# Side-chain swaps in an antibody against acylphosphatase

An arginine stands among acidic side chains on a helix of acylphosphatase from Clupeocephala, a group of bony fishes. That helix, with nearby strands and loops, forms the site for the antibody Fv considered here.

Target: MSGGGGLCSVDFEIFGHVQGRYSYTEREGLKLGLVGWVKNTNKGTVVGQVQGPEDQVREMKVWLSKEGSPSSRITRAVFTNEHDIPRLEISGFGTRF

Starting design: VH: QVQLQESGPGLVKPSETLSLTCTVSGFSVSDNSWHWVRQAPGKGLEWLGVIYSVGRKKYNTPFTSRLTISVDTSKNQFSLKLSSVTAADTAVYYCARSETSAFDHWGQGTLVTVSS VL: EIVLTQSPDFQSVTPKEKVTITCRASQSVYRDLHWYQQKPDQSPKLLIKHADELASGIPSRFSGSGSGTDFTLTINSLEAEDAATYYCQQRFYLPLTFGQGTKLEIK

Structure prediction before any mutation:
Amino acid sequence: MSGGGGLCSVDFEIFGHVQGRYSYTEREGLKLGLVGWVKNTNKGTVVGQVQGPEDQVREMKVWLSKEGSPSSRITRAVFTNEHDIPRLEISGFGTRF
Amino acid sequence: QVQLQESGPGLVKPSETLSLTCTVSGFSVSDNSWHWVRQAPGKGLEWLGVIYSVGRKKYNTPFTSRLTISVDTSKNQFSLKLSSVTAADTAVYYCARSETSAFDHWGQGTLVTVSS
Amino acid sequence: EIVLTQSPDFQSVTPKEKVTITCRASQSVYRDLHWYQQKPDQSPKLLIKHADELASGIPSRFSGSGSGTDFTLTINSLEAEDAATYYCQQRFYLPLTFGQGTKLEIK
Repeated sequence: MSGGGGLCSVDFEIFGHVQGRYSYTEREGLKLGLVGWVKNTNKGTVVGQVQGPEDQVREMKVWLSKEGSPSSRITRAVFTNEHDIPRLEISGFGTRF
Repeated sequence: QVQLQESGPGLVKPSETLSLTCTVSGFSVSDNSWHWVRQAPGKGLEWLGVIYSVGRKKYNTPFTSRLTISVDTSKNQFSLKLSSVTAADTAVYYCARSETSAFDHWGQGTLVTVSS
Repeated sequence: EIVLTQSPDFQSVTPKEKVTITCRASQSVYRDLHWYQQKPDQSPKLLIKHADELASGIPSRFSGSGSGTDFTLTINSLEAEDAATYYCQQRFYLPLTFGQGTKLEIK
């Protein structure tokens, strides 16, 4: 059913000075053709989920782990629940509040 | 059941092109990422490159000018061409399937000797 | 590119002993570290994915741990069939890289 070059899903949490990063995260996900969601937490982290082709999800993980926006400084990234999926579970890429 | 099988000449002359094919059965070559890895005699594993299901290719840096990976969907195969070979390219060559988790299926490997 | 350094390069071990092999990455690869077993004249076989997830069909005496830069493969009670070379691999960054290998032999 699903293949290795098919689709995967990963959850993330980004720590540090990440104000405004959720909008850059949304834009990068859309640029890479990924679906998912991103949200600020009360503790000042950015959390979310990314789904899409394996190679683009890996590119997104690399982007999420590095300082990719002018207004943020990342001190730590955590990636969990990475797994293959037979089809996308989310429509579009958006910010949750 | 997924099976991968490498095929091609076992002996290649220096300066010529090494050409190998991986035949995939039990799964569509269109649905996965497919890798080539090699292992020189007595040495470790070296990743050469990948072709993704969407057709994008990535090659390990030392090979960017010499390596071509391609896919033939009608034959359910993907292939490797490595140009301008030297004795340093003597190795067992493996094809492998990639999933998110790792290389979960490997061919049995084929030894290619580069000798004048 | 990410260099993976395994330790030890070689270990001669007695059956039923606990064996520990380490893999150190030159920078964080998070949990995208995988372990393979290669017996003489065979292709590699996946043992552990994502640092600690046992691959299908792999005996429970194998386990993995770690994240970031420091990773460990453990064989809890070594069996004779475990004589092989073990490789770690990172998949977080391109190019994909393998450790240099750890060869286990039975005394």

All structures and changes in binding described here are computed, and none is measured. Numbering runs sequentially along each chain. Binder residues are marked VH or VL, and unmarked residues belong to the target. Each variant is compared with the reference, the best design so far, which is initially the starting design.

## The helix and the loop around D84

Q: VL Y93, in CDR-L3, rests against V62 on the target helix. Is predicted binding diminished in the VL Y93R variant?

A: Yes, greatly diminished, and the tyrosine stays. The variant cannot be placed reliably on the target. An aromatic ring probably suits the nonpolar valine better than a charged group does, especially with K66 nearby.

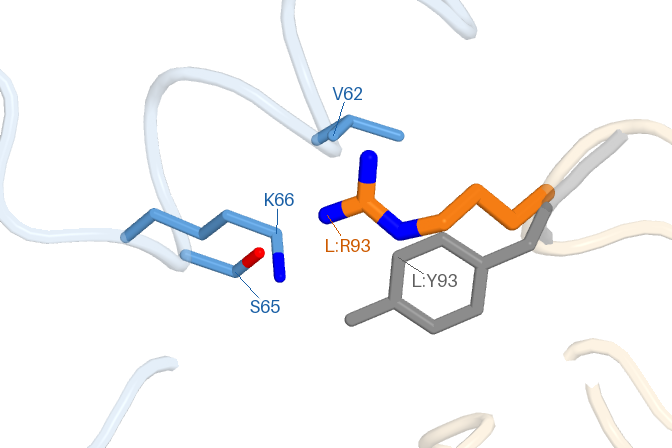
VL Y93R is laid onto the reference pose near V62, S65 and K66, with the old side chain gray, the new one orange and target residues blue. Only one of the repeated predictions is pictured each time, with dashes for its possible hydrogen bonds; the text counts only contacts that most of the models share.

Q: VH D31 shares a backbone-to-backbone hydrogen bond with G6, while VH T100 lies against C8 and E82 and hydrogen-bonds to D84. Indicate whether VH D31T with VH T100R raises, lowers or preserves predicted binding.

A: The pair raises it, and both swaps enter the reference. VH T31 keeps the bond to G6. VH R100 hydrogen-bonds to the backbone of E82 and lies along E82, H83 and D84. Elsewhere, the backbone of VL F92 gains a bond to R58, and VL H50 leaves E82. A positive side chain plausibly suits this acidic loop, but the two swaps' contributions cannot be separated.

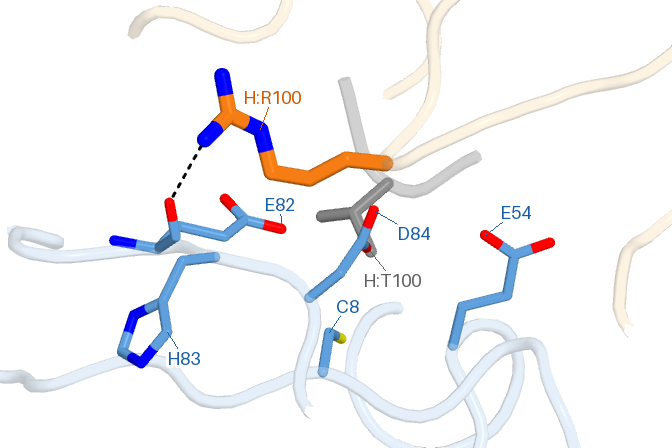
VH T100R is shown with target C8, E54, E82, H83 and D84.

## The acidic stretch from E54 to E59 and its neighbours

Q: VH R56, in CDR-H2, forms salt bridges with D55 and E59 and a hydrogen bond with Q56. VL L94 leans on R58. Summarise the binding consequence of VH R56I with VL L94R.

A: Sharply reduced binding is predicted, so neither swap is kept. No dependable pose emerges. Removing a partner for two acids could be responsible, as could placing a positive charge beside R58.

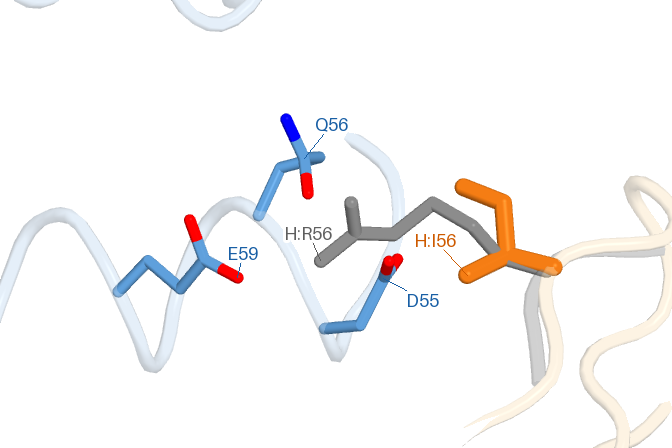
VH R56I is overlaid on the reference pose beside target D55, Q56 and E59.

Q: The same two residues, facing the helix acids and R58, now receive VH R56I and VL L94N. Is this likely to make the binder stickier?

A: No, it is predicted to be far less sticky, and the reference stands. The pose is again uncertain. Asparagine is neutral, so repulsion from R58 cannot explain both results. The lost salt bridges and the lost leucine both remain candidates.

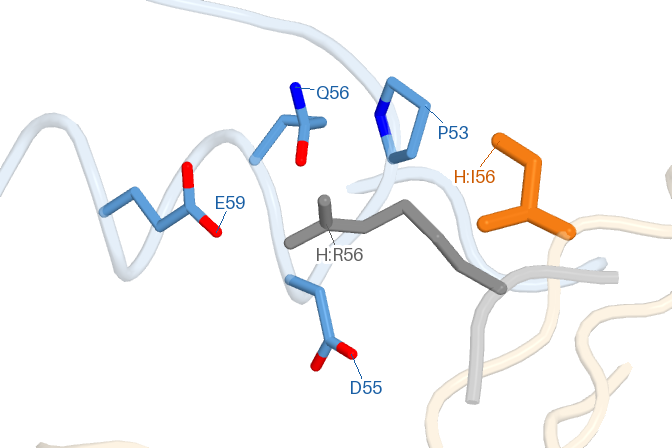
VH R56I is shown with target P53, D55, Q56 and E59.

Q: VH S98, in CDR-H3, only grazes E54. Explain what VH S98D does to binding.

A: It severely impairs modelled binding, and the serine is retained. There is no trustworthy complex to inspect, but a carboxylate next to E54 would be expected to repel it. Even a position with little contact may be sensitive to charge.

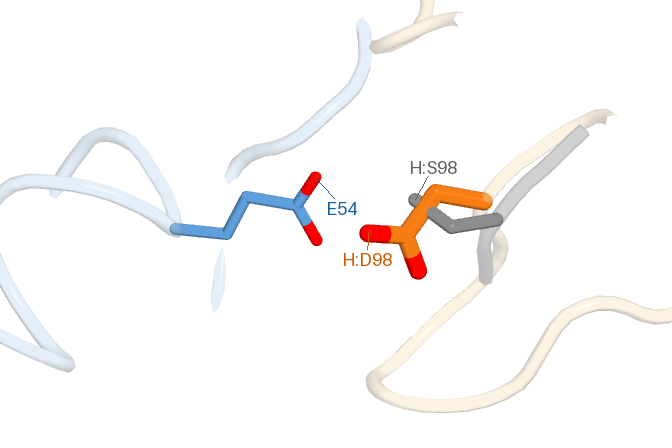
VH S98D is laid onto the reference pose next to target E54.

Q: VH S30, in CDR-H1, brushes G5 in the target's glycine-rich N-terminal segment. Is VH S30K harmful or helpful?

A: Neither, apparently: predicted binding is about the same, and the reference is unchanged. The lysine finds no lasting contact with the target, which suggests that added positive charge does little without a partner in reach.

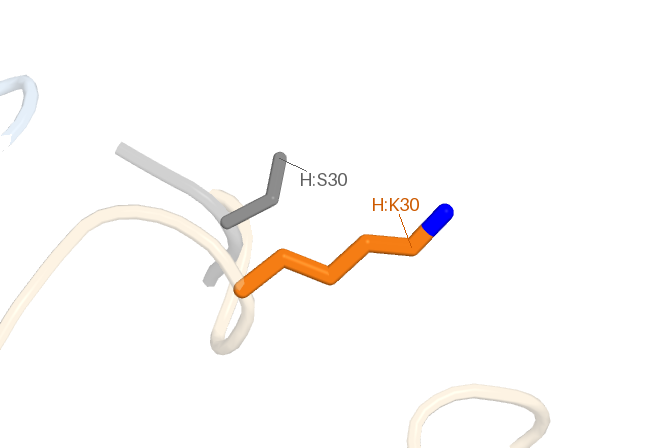
VH S30K is shown with no target residue close enough to draw.

Q: VH R56, the partner of D55, Q56 and E59, is now changed alone. Is predicted binding diminished in the VH R56L variant?

A: Yes, heavily diminished, so the arginine stays. The variant has no convincing placement. Leucine's side chain can form neither salt bridges nor hydrogen bonds, and the same limitation could account for both VH R56I variants.

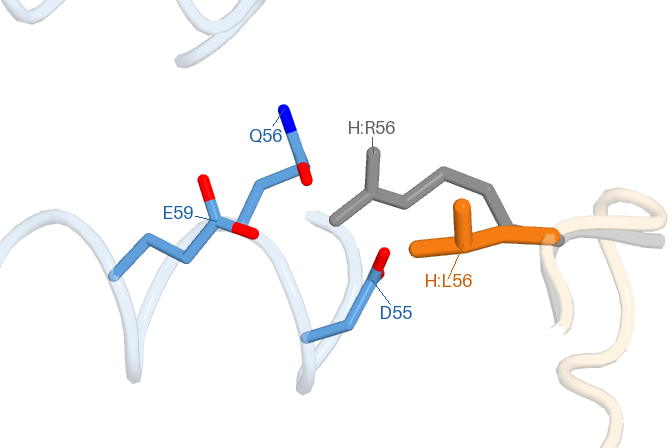
VH R56L is overlaid on the reference pose near target D55, Q56 and E59.

## The flanking loops and the helix face

Q: VH T31 bonds to G6 through the backbone, and VL R91 forms a salt bridge with E54. Indicate whether VH T31Q with VL R91L raises, lowers or preserves predicted binding.

A: The pair roughly preserves it and is not carried forward. VH Q31 keeps the backbone bond, while VL L91 loses the bridge and just reaches R58. VH R56 gives up its bridge to E59 but settles against Q56, and VH E99 settles against D84. The VL R91 bridge seems dispensable, unless the other changes offset its loss.

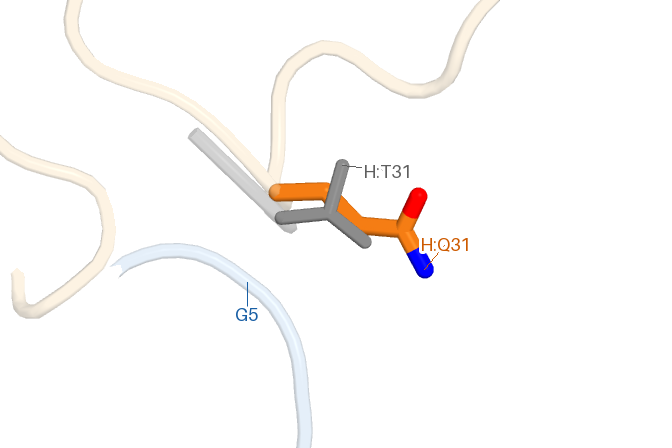
VH T31Q is shown beside target G5.

Q: VH R100 lies along E82, H83 and D84 and bonds to the E82 backbone. Summarise the binding consequence of VH R100I.

A: Reduced binding is predicted, and the arginine remains. Isoleucine touches C8, E54, E82 and H83, and its backbone bonds to D84. Elsewhere, the VH R56 bridge to E59 and the VL F92 bond to R58 disappear, and VL R91 comes close to the like charge of R58. Nonpolar packing apparently cannot replace a positive, hydrogen-bonding side chain among these acids.

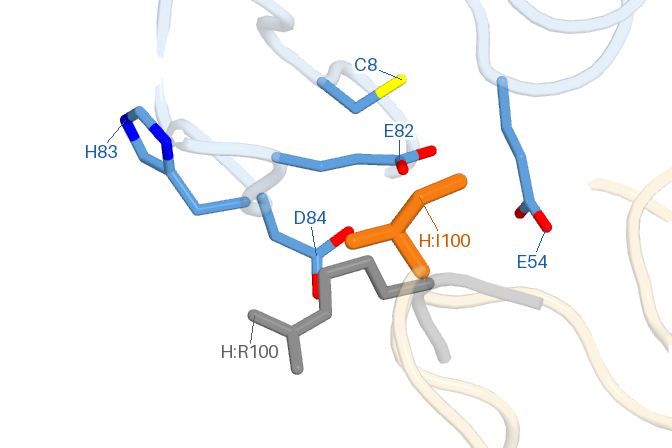
VH R100I is shown among target C8, E54, E82, H83 and D84.

Q: VH T31 holds its backbone bond to G6, and VL L94 rests on R58. Is VH T31I with VL L94T likely to make the binder stickier?

A: No, it is expected to be much less sticky, and both swaps are dropped. No reliable pose is found. The G6 bond survives with aspartate, threonine or glutamine at VH 31, so losing the leucine is the likelier cause, though neither swap is tested alone.

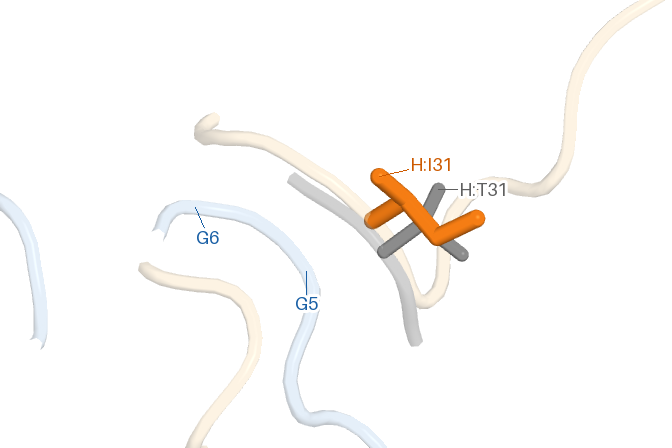
VH T31I is shown with target G5 and G6.

Q: VH Y52, in CDR-H2, presses against E54 and D55. Explain what VH Y52I does to binding.

A: It enhances predicted binding and joins the reference. Isoleucine touches only D55, so the contacts do not explain the gain. One possibility is that a smaller side chain lets the neighbouring loops fit the helix better.

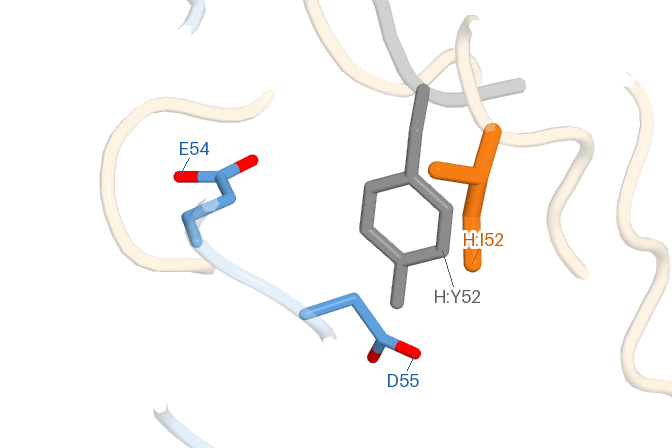
VH Y52I is shown against target E54 and D55.

Q: In this reference, VH R100 lies against D84, forms a salt bridge with it, and bonds to E54 through its own backbone. Is VH R100L harmful or helpful?

A: Very harmful, by the prediction, and the swap is discarded. Leucine touches C8, E82 and H83 but makes neither polar interaction, while VH T31 gains contact with G5. Together with the isoleucine result, this suggests that the site prefers positive charge to hydrophobic bulk.

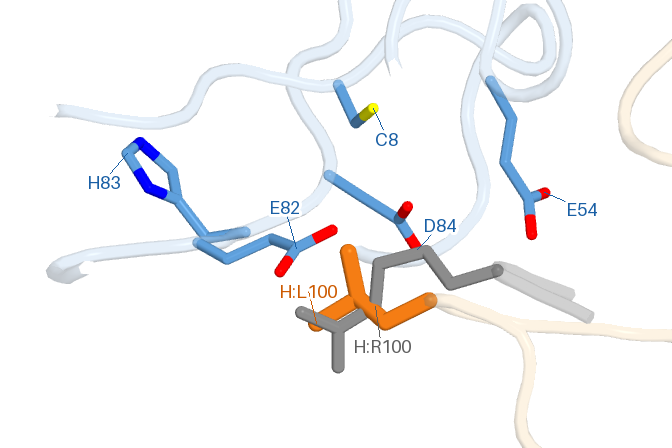
VH R100L is shown with target C8, E54, E82, H83 and D84.

Q: VL Y93 sits against V62, and VL L94 against R58. Is predicted binding diminished in the variant with VL Y93R and VL L94W?

A: Yes, greatly diminished, and the reference holds. The modelled complex is too uncertain to read. VL Y93R fares badly alone in the starting design and may suffice here. Tryptophan does not rescue it, but its own effect is unknown.

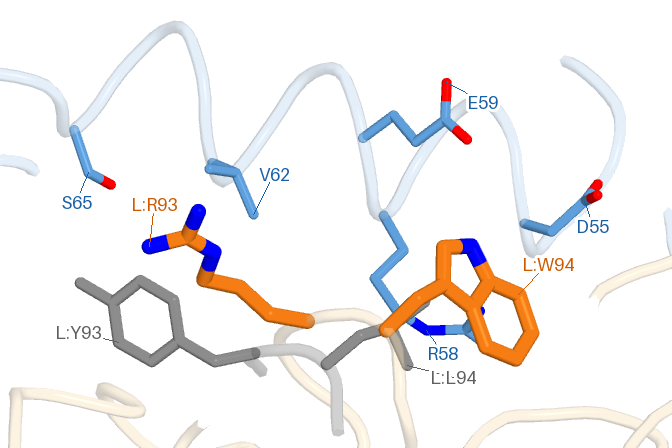
VL Y93R and VL L94W are shown with target D55, R58, E59, V62 and S65.

Q: VH E99, in CDR-H3, sits near the like-charged D84. Indicate whether VH E99V raises, lowers or preserves predicted binding.

A: It raises it, and this variant becomes the reference. Valine makes only glancing contact with E54 and D84. VH R100 gains packing against C8 and E54, while VH S98 loses a hydrogen bond to E54. The benefit probably comes from relieving repulsion and letting the adjacent arginine settle.

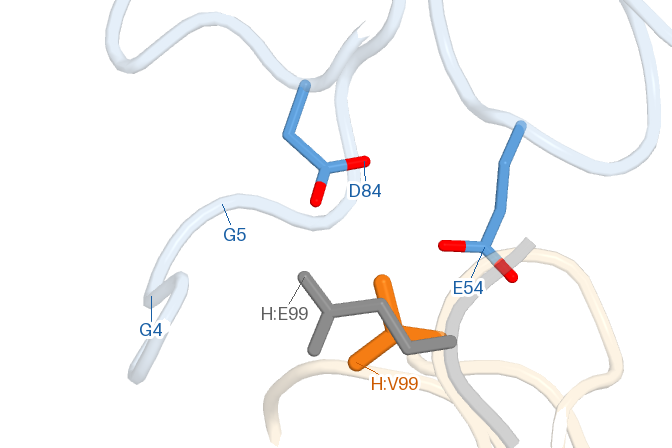
VH E99V is shown with target G4, G5, E54 and D84.

Q: VH F27, in CDR-H1, lightly touches G4. Summarise the binding consequence of VH F27Y.

A: Essentially unaltered binding is predicted, and the phenylalanine stays. Tyrosine merely skims G5, so its hydroxyl seems to find nothing useful on the target.

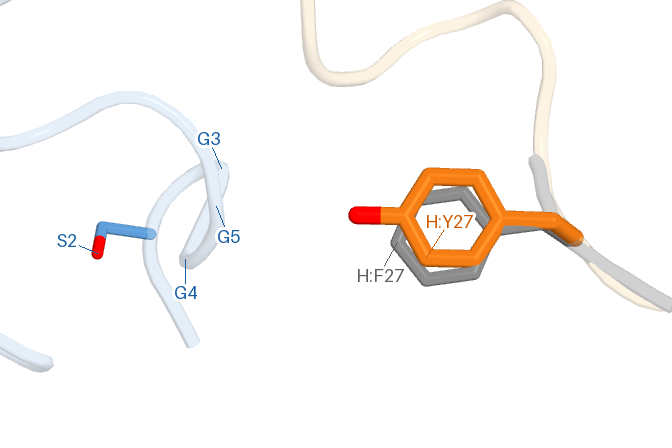
VH F27Y is shown near target S2, G3, G4 and G5.

## The whole interface

The best design carries VH D31T, VH Y52I, VH E99V and VH T100R. Its predicted binding is far better than that of the starting design, and its interface is modelled with confidence.

Final design: VH: QVQLQESGPGLVKPSETLSLTCTVSGFSVSTNSWHWVRQAPGKGLEWLGVIISVGRKKYNTPFTSRLTISVDTSKNQFSLKLSSVTAADTAVYYCARSVRSAFDHWGQGTLVTVSS VL: EIVLTQSPDFQSVTPKEKVTITCRASQSVYRDLHWYQQKPDQSPKLLIKHADELASGIPSRFSGSGSGTDFTLTINSLEAEDAATYYCQQRFYLPLTFGQGTKLEIK

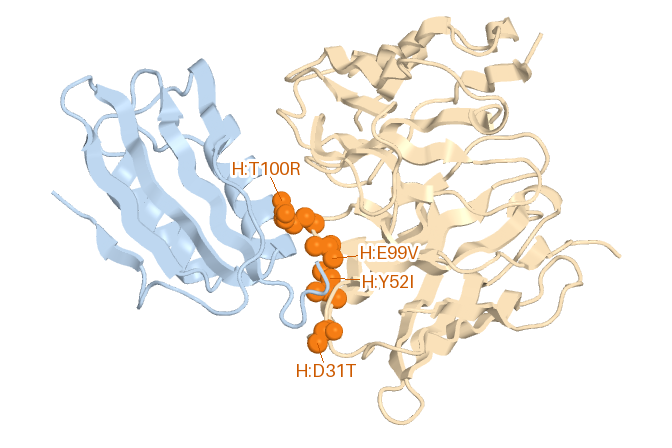
The final complex shows the target in pale blue and the binder in pale orange, with side chains that differ from the start as orange spheres.

The predictions favor arginine at two acidic patches. VH R56 bridges D55 and E59, while VH R100 bridges D84 and lies against C8, E54, E82 and H83. Beside them, moderate nonpolar side chains do well, with isoleucine preferred to tyrosine at VH 52 and valine to glutamate at VH 99.

Along the helix, the predictions favor keeping VL Y93 against V62 and K66, and probably VL L94 against R58, although that leucine is never swapped alone. VL Y30 and VL F92 add aromatic packing around S65 and F79, and salt bridges join VH K58 to E59 and VL D32 to K61, but these positions are untested. The swaps tried at VH 27 and VH 30 make little difference.

The changes to avoid, on these predictions, are acidic side chains at VH 98 or VH 99, aliphatic replacements for VH R56 or VH R100, and arginine at VL 93.